# Side-chain chemistry at an antibody interface with a GIY-YIG nuclease family protein

The site on this GIY-YIG nuclease family protein mixes hydrophobic side chains with charges and exposed backbone, spread over strands, helices and loops. A binder has to cover the greasy surface while finding partners for the polar groups it takes out of water. All structures and binding effects here are computed predictions, with no experimental measurement behind them.

Target sequence: MKSTAQDTNINPSKYHFVYILQCRDGSFYTGYAVNIEHRLREHQRGRGSKYVRSRLPVKLVYYEVYTSKESAMSREAEIKKMPRKKKEELIKNSGVRSQNSE

Starting antibody Fv: VH: EVQLVQSGAEVKKPGESLKISCKGSGYNLNHAYIGWVRQMPGKGLEWMGYILILYSDTRYSEKFKVQVTISADKSISTAYLQWSSLKASDTAMYYCARIMLALGLNGDADVWGQGTLVTVSS VL: DIVMTQTPLSLSVTPGQPASISCRSSQSLVDSYGDTLLHWYLQKPGQSPQLLIYEVSNRFSGVPDRFSGSGSGTDFTLKISRVEAEDVGVYYCMQSLQWPYTFGQGTKVEIK

This is the structural model for those sequences.
């Protein structure tokens, strides 16, 4: 087997992330990414979804890590269906530090 | 308030084993990458390794990978740094730090533990 | 490993005056997404390191606006527009492009 360059790179993407953004109007946006920070920068630059673009700035308030795209996307769909109170419970328990867009 | 709480200072003799811990105060670290940083007396900072607690997915810097073991117990959201046989040269301050995914997988460390001073004297 | 070189290693500053710290990497810190993975930390005396600036120029939450970062590629600068007594400590740059993540040697900032 050939040696993989992945063992020497610090950026191998082997995980899949489901995340929640809090928008300026207080609403929540649920998304999927392999690089959350890069995705957040895309949103902040207005290159993300139309929903987020019209509600900038945004903050990352929650994420979960999965080993498969399928599991992450299933969870994304599940979170999207949650009432706001349930999403608030997830966020409260995670300890994720929010990031300002300034 | 988000904090990482480390186990207390240790005074040990060469050859003894040691396991120190890092736990989130008031929140669940299971989805977090927790790294260990060594600071030898009067010296700079060195990354030793990190672990994704939920999956026990561990990576070491080459310098440390045979010297220490990094592990986790996801049931109590705790990361560990362990020596099987301490040396005097292991005398240092050891910090745990959360590598923040919101700032990138290759990101900075945004929350730091208070440090655990390990003194190994012959 | 990516070598991070800070200059100066020690800096003595009159209160209220500016300070500037240079960090140079042995290779470009730009990732495949175009983000530059260079960060700045302050370790105040007797304390854990704390994040000041992430990705070159972004101030971390709660960091005063007298701190600013700039640079590109391999050359980076941290500036403090008006040094205050609480700014005393050792400043480190760090790269997170390639494991192992590496720090610069540190720049000790003192008030004279």
């Amino acid at each position: 087997m050939k040696s993989t360059a992945q063992d020497t790179n610090i950026n191998p993407s082997k995980y899949h992330f489901v995340y929640i953004l809090q928008c300026r109007d207080g609403s929540f946006y649920t998304g999927y990414a392999v690089n959350i920070e890069h995705r957040l920068r895309e949103h902040q630059r207005g290159r993300g979804s139309k929903y987020v673009r019209s509600r900038l700035p945004v903050k990352l308030v929650y994420y979960e890590v999965y080993t498969s795209k399928e599991s992450a996307m299933s969870r994304e769909a599940e979170i999207k269906k949650m009432p706001r109170k349930k999403k608030e419970e997830l966020i409260k328990n995670s300890g994720v530090r929010s990031q300002n867009s300034e | 308030e988000v904090q990482l709480v480390q186990s207390g200072a240790e005074v040990k003799k060469p050859g003894e084993s040691l396991k120190i811990s890092c736990k989130g105060s008031g929140y669940n670290l299971n989805h977090a990458y927790i790294g260990w940083v060594r600071q030898m007396p009067g010296k700079g900072l060195e990354w030793m390794g990190y672990i994704l607690i939920l999956y026990s997915d561990t990576r070491y810097s080459e310098k440390f990978k045979v010297q220490v073991t990094i592990s986790a117990d996801k049931s109590i959201s705790t990361a560990y740094l362990q020596w099987s046989s301490l040396k005097a040269s292991d005398t240092a301050m050891y910090y745990c730090a959360r590598i923040m995914l919101a700032l990138g997988l290759n990101g900075d460390a945004d929350v730091w533990g208070q440090g655990t001073l390990v003194t190994v004297s012959s | 490993d990516i070598v991070m070189t800070q200059t100066p290693l020690s800096l003595s500053v009159t209160p209220g005056q500016p300070a500037s710290i240079s960090c140079r990497s042995s290779q470009s810190l730009v990732d495949s997404y175009g983000d530059t993975l260079l960060h700045w930390y302050l370790q105040k005396p007797g304390q854990s390191p704390q994040l000041l600036i992430y990705e070159v120029s972004n101030r971390f939450s709660g960091v005063p606006d007298r701190f600013s970062g700039s640079g590109s590629g391999t050359d980076f600068t941290l500036k403090i527009s008006r040094v205050e007594a609480e700014d005393v400590g050792v400043y480190y740059c760090m790269q997170s492009l390639q494991w192992p993540y590496t720090f610069g040697q540190g720049t000790k900032v003192e008030i004279k």

HC and LC mark the binder's heavy and light chains, each numbered sequentially. Every variant is built on and compared with the reference, the best design so far.

## Phenylalanine in place of HC Tyr33

HC Tyr33, in CDR-H1, only grazes target Tyr15. With phenylalanine here, binding is expected to increase relative to the starting design, and this variant becomes the reference.

The pose shifts, and the ring settles against target Ile10 and Tyr15. Removing the hydroxyl probably makes it easier to bury among these hydrophobic neighbours.

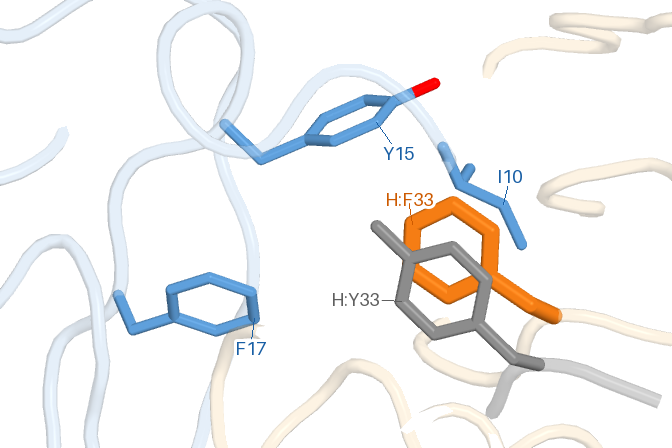
Phenylalanine in place of HC Tyr33, with the old side chain gray, the new one orange, and target Ile10, Tyr15 and Phe17 blue. Throughout, dashed lines are the polar contacts of just the one model drawn; only those that persist from model to model count as bonds in the text.

## Arginine in place of HC Tyr55

In CDR-H2, HC Tyr55 lies against target Tyr66 and Thr67 and hydrogen-bonds to the backbone of target Val65. Predicted binding under this substitution is severely impaired, so tyrosine stays.

The variant cannot be placed reliably on the target, leaving its contacts unknown. A flexible cation may be a poor substitute for a flat packing surface.

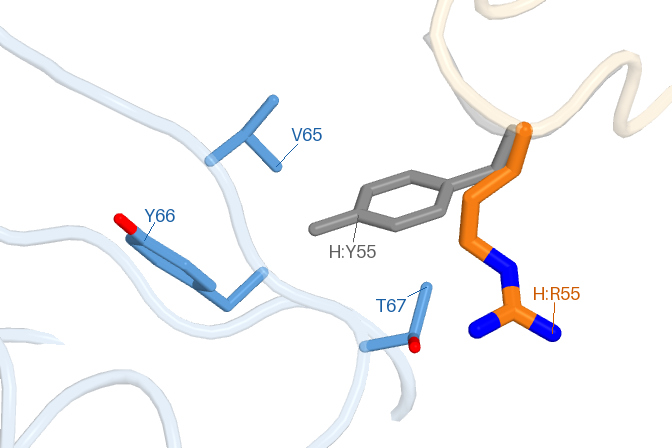
Arginine in place of HC Tyr55, laid onto the earlier pose beside target Val65, Tyr66 and Thr67.

## Lysine in place of HC Leu54

HC Leu54, also in CDR-H2, makes marginal contact with target Val65. Introduce lysine and what you get is a predicted improvement in binding, which is carried forward.

Lysine hydrogen-bonds to the backbone of target Val65, while HC Tyr55 gives up its own bond there. A long donor plausibly suits this exposed backbone better than a hydrocarbon does.

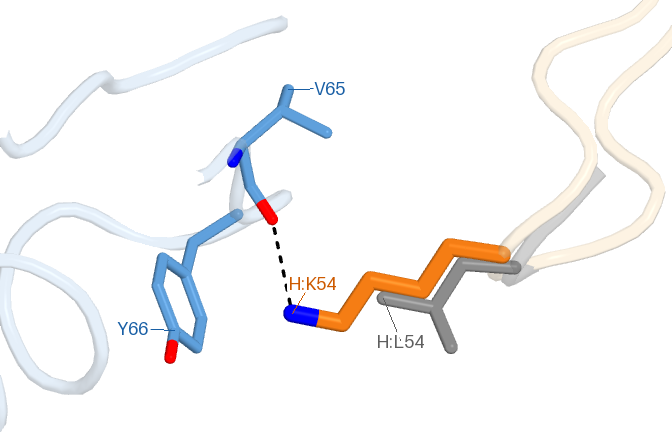
Lysine in place of HC Leu54, with target Val65 and Tyr66.

## Glutamate in place of HC Phe33

HC Phe33 rests against target Tyr15 in the reference. After the change to glutamate, the binder is predicted to hold the target more loosely, and phenylalanine is retained.

Glutamate only brushes target Ile10, and in the shifted pose HC His31 loses its backbone hydrogen bond to target Tyr63. A carboxylate is probably costly to strip of water beside this hydrophobic patch.

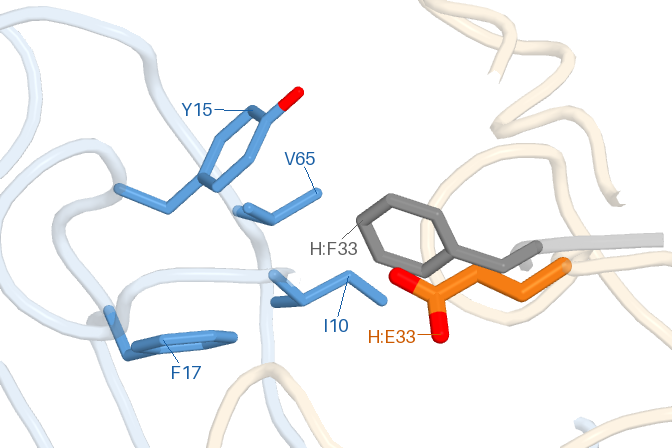
Glutamate in place of HC Phe33, with target Ile10, Tyr15, Phe17 and Val65.

## Tryptophan in place of HC Ala32, aspartate in place of HC Gly107

HC Ala32 in CDR-H1 scarcely reaches target Tyr63, and HC Gly107 in CDR-H3 has no lasting contact. With both substitutions, binding is expected to increase, and the pair enters the reference.

Aspartate forms a salt bridge with target Lys59, while tryptophan still only skims Tyr63. The pose shifts, bringing HC Leu101 against target Glu37 and Tyr63. Charge pairing is an attractive explanation, but neither substitution is tested alone.

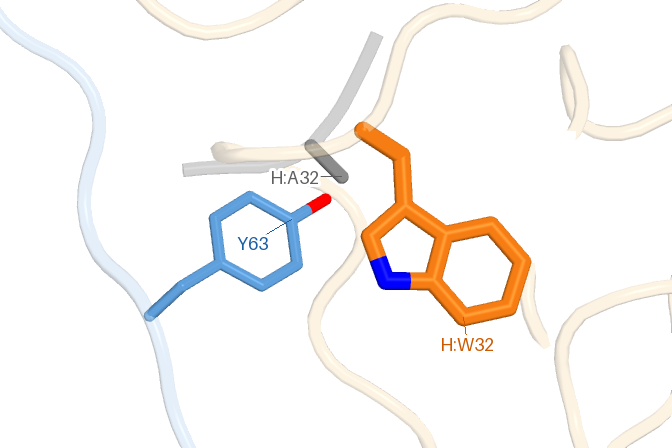
Tryptophan in place of HC Ala32, with target Tyr63.

## Threonine in place of LC Tyr33, histidine in place of LC Leu97

LC Tyr33 in CDR-L1 leans on target Asn35 and His38, and LC Leu97 in CDR-L3 grazes target Thr8 and Asn9. Modelled binding under these substitutions is roughly preserved, and the reference is unchanged.

Threonine keeps the His38 contact, and histidine remains at the fringe of the site. Neither original side chain appears essential.

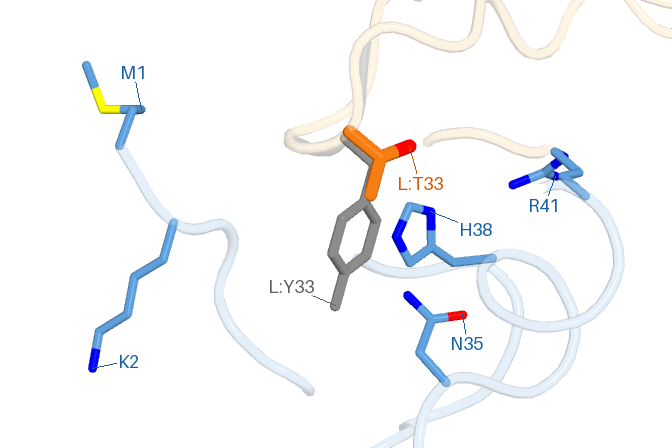
Threonine in place of LC Tyr33, with target Asn35, His38 and Arg41.

## Asparagine in place of HC His31, threonine in place of LC Ser96

HC His31 in CDR-H1 lies along target Tyr63, Glu64 and Val65, hydrogen-bonding through its backbone to Tyr63 and also to the backbone of Val65. LC Ser96 in CDR-L3 lightly touches target Asn9. Introduce asparagine and threonine and you get a computed improvement in binding, so both are kept.

Asparagine reproduces the histidine's contacts, and threonine makes no persistent one, so local contacts do not explain the gain. It may be indirect: HC Asn106 and Asp108 now hydrogen-bond to the target backbone at Val96 and Ser98, respectively.

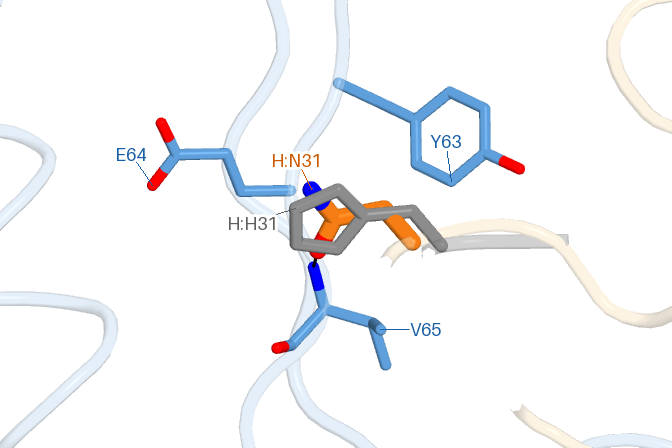
Asparagine in place of HC His31, with target Tyr63, Glu64 and Val65.

## Glycine in place of HC Leu105, lysine in place of LC Tyr33

HC Leu105 in CDR-H3 nestles among target Leu40, Gln44 and Val58 and shares a backbone hydrogen bond with target Leu60. LC Tyr33 meets target Asn35 and His38. After both substitutions, the binder is predicted to hold on far more loosely than the reference does, and neither is kept.

In a shifted pose, glycine merely grazes target Glu37, while lysine retains the His38 contact. Losing leucine's packing and loosening the loop is a likely cause, since LC position 33 tolerated threonine. A new positive charge near target Arg41 could also contribute.

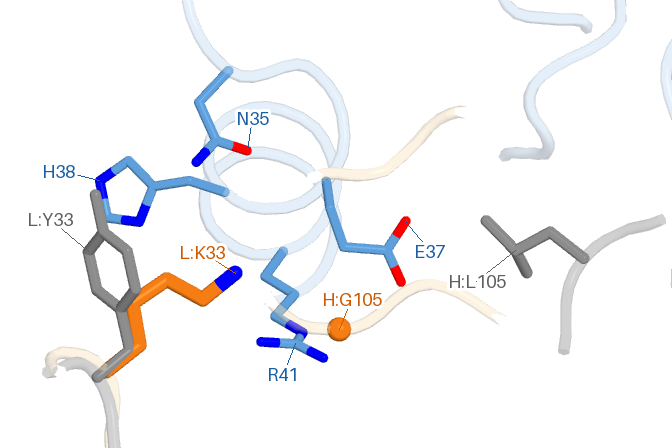
Glycine in place of HC Leu105 and lysine in place of LC Tyr33, with the old binder laid onto the new pose near target Asn35, Glu37, His38 and Arg41.

## Isoleucine in place of HC Asn31, valine in place of HC Tyr55

HC Asn31 follows the target strand from Tyr63 to Val65, and HC Tyr55 covers target Tyr66 and Thr67. With this pair of substitutions, binding is expected to decrease, so the reference stands.

Isoleucine keeps only the Tyr63 contacts, valine has no stable partner, and HC Lys54 loses its bond to target Val65. Poorer coverage of the strand probably explains the decline, though the cost cannot be divided between the substitutions.

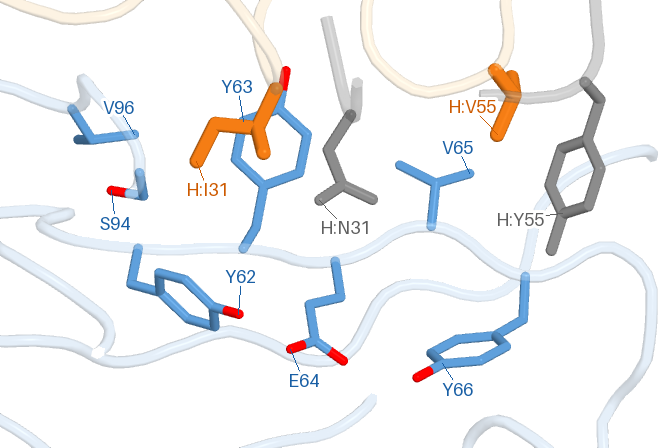
Isoleucine in place of HC Asn31 and valine in place of HC Tyr55, with target Tyr62 through Tyr66.

## Isoleucine in place of HC Leu103

HC Leu103 in CDR-H3 makes glancing contact with target Glu37. Predicted binding with isoleucine is essentially preserved, and the reference keeps leucine.

Isoleucine has no consistent contact. Moving a branch point probably matters little in a side chain so weakly engaged.

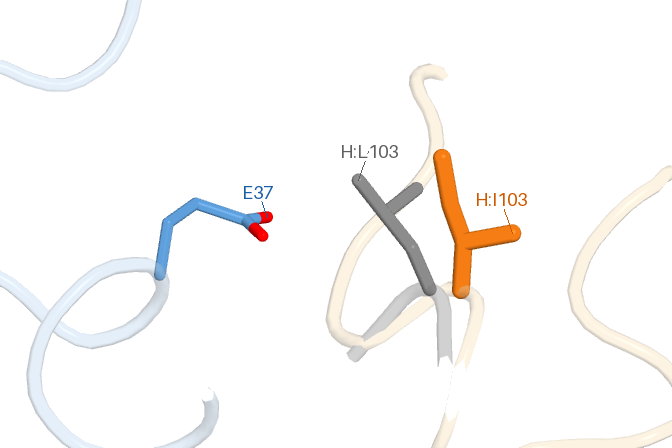
Isoleucine in place of HC Leu103, with target Glu37.

## Tyrosine in place of HC Leu52

HC Leu52 in CDR-H2 fits against target Tyr15 and Val65. Introduce tyrosine and the result is a steep decline in predicted binding, so leucine remains.

Tyrosine still touches Val65 and hydrogen-bonds to its backbone, but loses Tyr15, while HC Asn31 loses its hold on Val65. The larger ring seems to disturb its neighbours, at a cost that new hydrogen bonding does not repay.

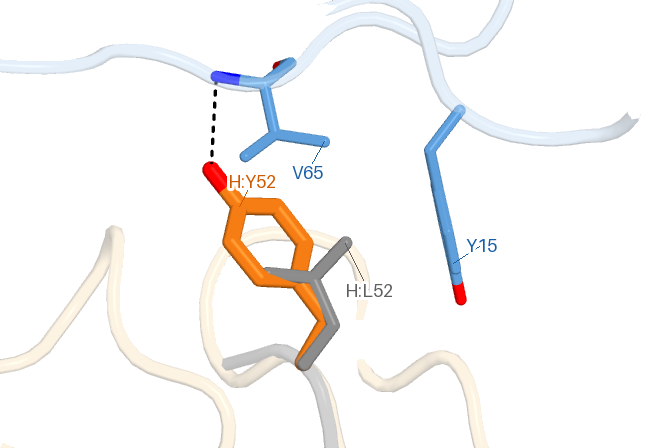
Tyrosine in place of HC Leu52, with target Tyr15 and Val65.

## Glycine in place of HC Phe33, phenylalanine in place of HC Leu103

HC Phe33 now contacts target Ile10, Tyr15 and Phe17, whereas HC Leu103 just reaches target Glu37. After these substitutions, the modelled grip is far looser than that of the reference, and the pair is set aside.

Glycine makes no lasting contact, the new phenylalanine meets target Asn35, and the pose moves. Uncovering the hydrophobic patch is the likely problem, consistent with the glutamate variant, although added bulk at HC position 103 may share the blame.

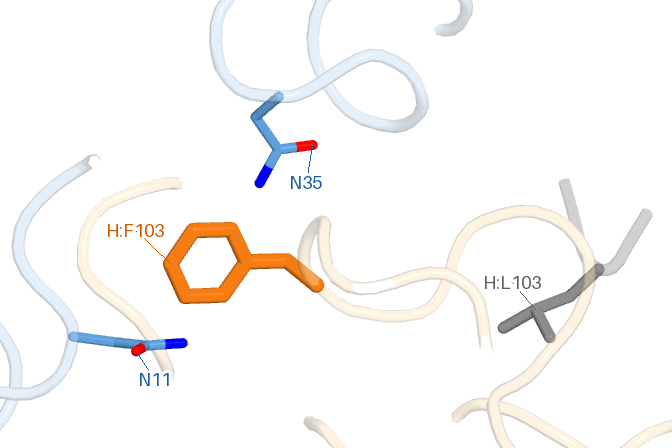
Phenylalanine in place of HC Leu103, with the old binder laid onto the new pose near target Asn11 and Asn35.

## Glutamine in place of HC Asp57

HC Asp57 in CDR-H2 forms a salt bridge with target Lys14 and a hydrogen bond to target Tyr15. With glutamine, binding is expected to stay about level with the reference, which is retained.

The hydrogen bond survives and the salt bridge goes. This charge pair apparently adds little, perhaps because water competes for both partners.

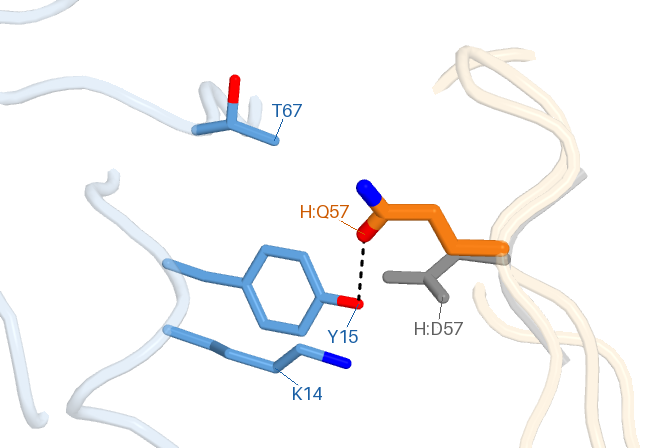
Glutamine in place of HC Asp57, with target Lys14, Tyr15 and Thr67.

## Asparagine in place of HC Leu101

HC Leu101 in CDR-H3 presses against target Glu37 and Tyr63. Computed binding under this substitution is impaired, and leucine stays.

Asparagine only brushes target Ile10, and as the pose shifts, HC Ala102 loses its contacts with target Glu37 and Leu60. The two side chains are similar in size, which suggests that nonpolar character helps seat this loop.

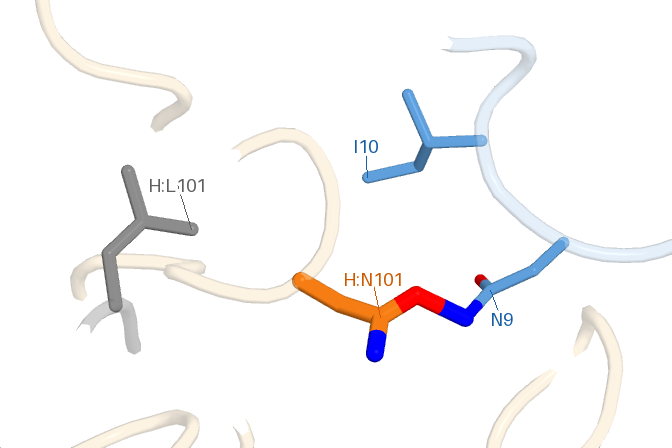
Asparagine in place of HC Leu101, with the old binder laid onto the new pose near target Asn9 and Ile10.

## Valine in place of HC Leu52, tryptophan in place of HC Leu101

HC Leu52 touches target Tyr15 and Val65, and HC Leu101 touches target Glu37 and Tyr63. Introduce valine and tryptophan and you get a large predicted decline in binding, so neither is adopted.

No dependable binding arrangement emerges from which to read contacts. Valine may be too short, tryptophan too bulky, or both.

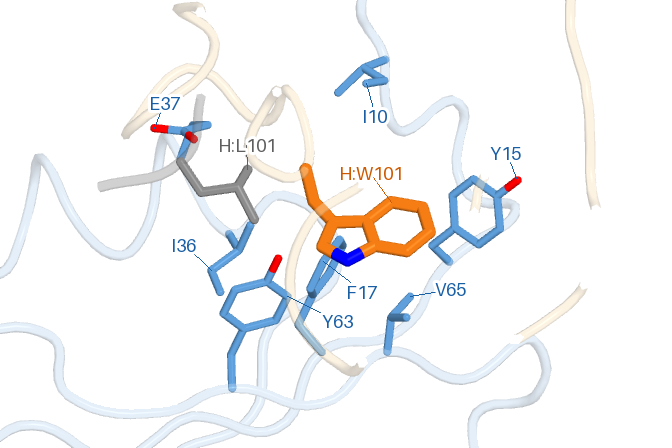
Tryptophan in place of HC Leu101, laid onto the earlier pose near target Phe17, Glu37 and Tyr63.

## The resulting design and the target's preferences

The best design overall carries HC Asn31, Trp32, Phe33, Lys54 and Asp107 with LC Thr96. It is predicted to bind far better than the start, with a confidently modelled interface.

Its sequence: VH: EVQLVQSGAEVKKPGESLKISCKGSGYNLNNWFIGWVRQMPGKGLEWMGYILIKYSDTRYSEKFKVQVTISADKSISTAYLQWSSLKASDTAMYYCARIMLALGLNDDADVWGQGTLVTVSS VL: DIVMTQTPLSLSVTPGQPASISCRSSQSLVDSYGDTLLHWYLQKPGQSPQLLIYEVSNRFSGVPDRFSGSGSGTDFTLKISRVEAEDVGVYYCMQTLQWPYTFGQGTKVEIK

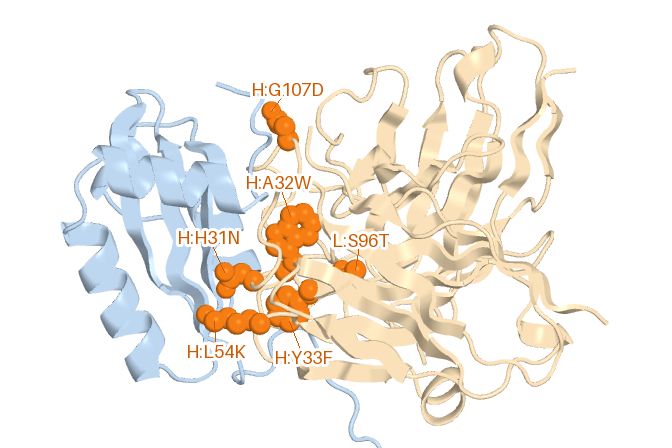
The whole complex, with the target pale blue, the binder pale orange and side chains that differ from the start as orange spheres.

The predictions favor well-fitted nonpolar side chains at the core: HC Phe33 against target Ile10, Tyr15 and Phe17, HC Leu52 against target Tyr15 and Val65, HC Leu101 against target Tyr63, and probably HC Leu105 beside target Leu40 and Val58.

Along the target strand, they favor hydrogen-bonding partners for the Val65 backbone, namely HC Lys54 and probably HC Asn31, with an aromatic ring at HC position 55. Acidic residues face the target's positive charges: HC Asp107 meets Lys59, and LC Asp31, Asp35 and Glu55 surround Arg41. HC Asp107 is supported only together with HC Trp32, however, and those LC acids are never varied.

HC position 57 accepts a neutral amide, and HC position 103 a conservative exchange. The predictions argue against charge or loss of the ring at HC position 33, a bulky ring at HC 52, arginine at HC 55 and a small polar side chain at HC 101.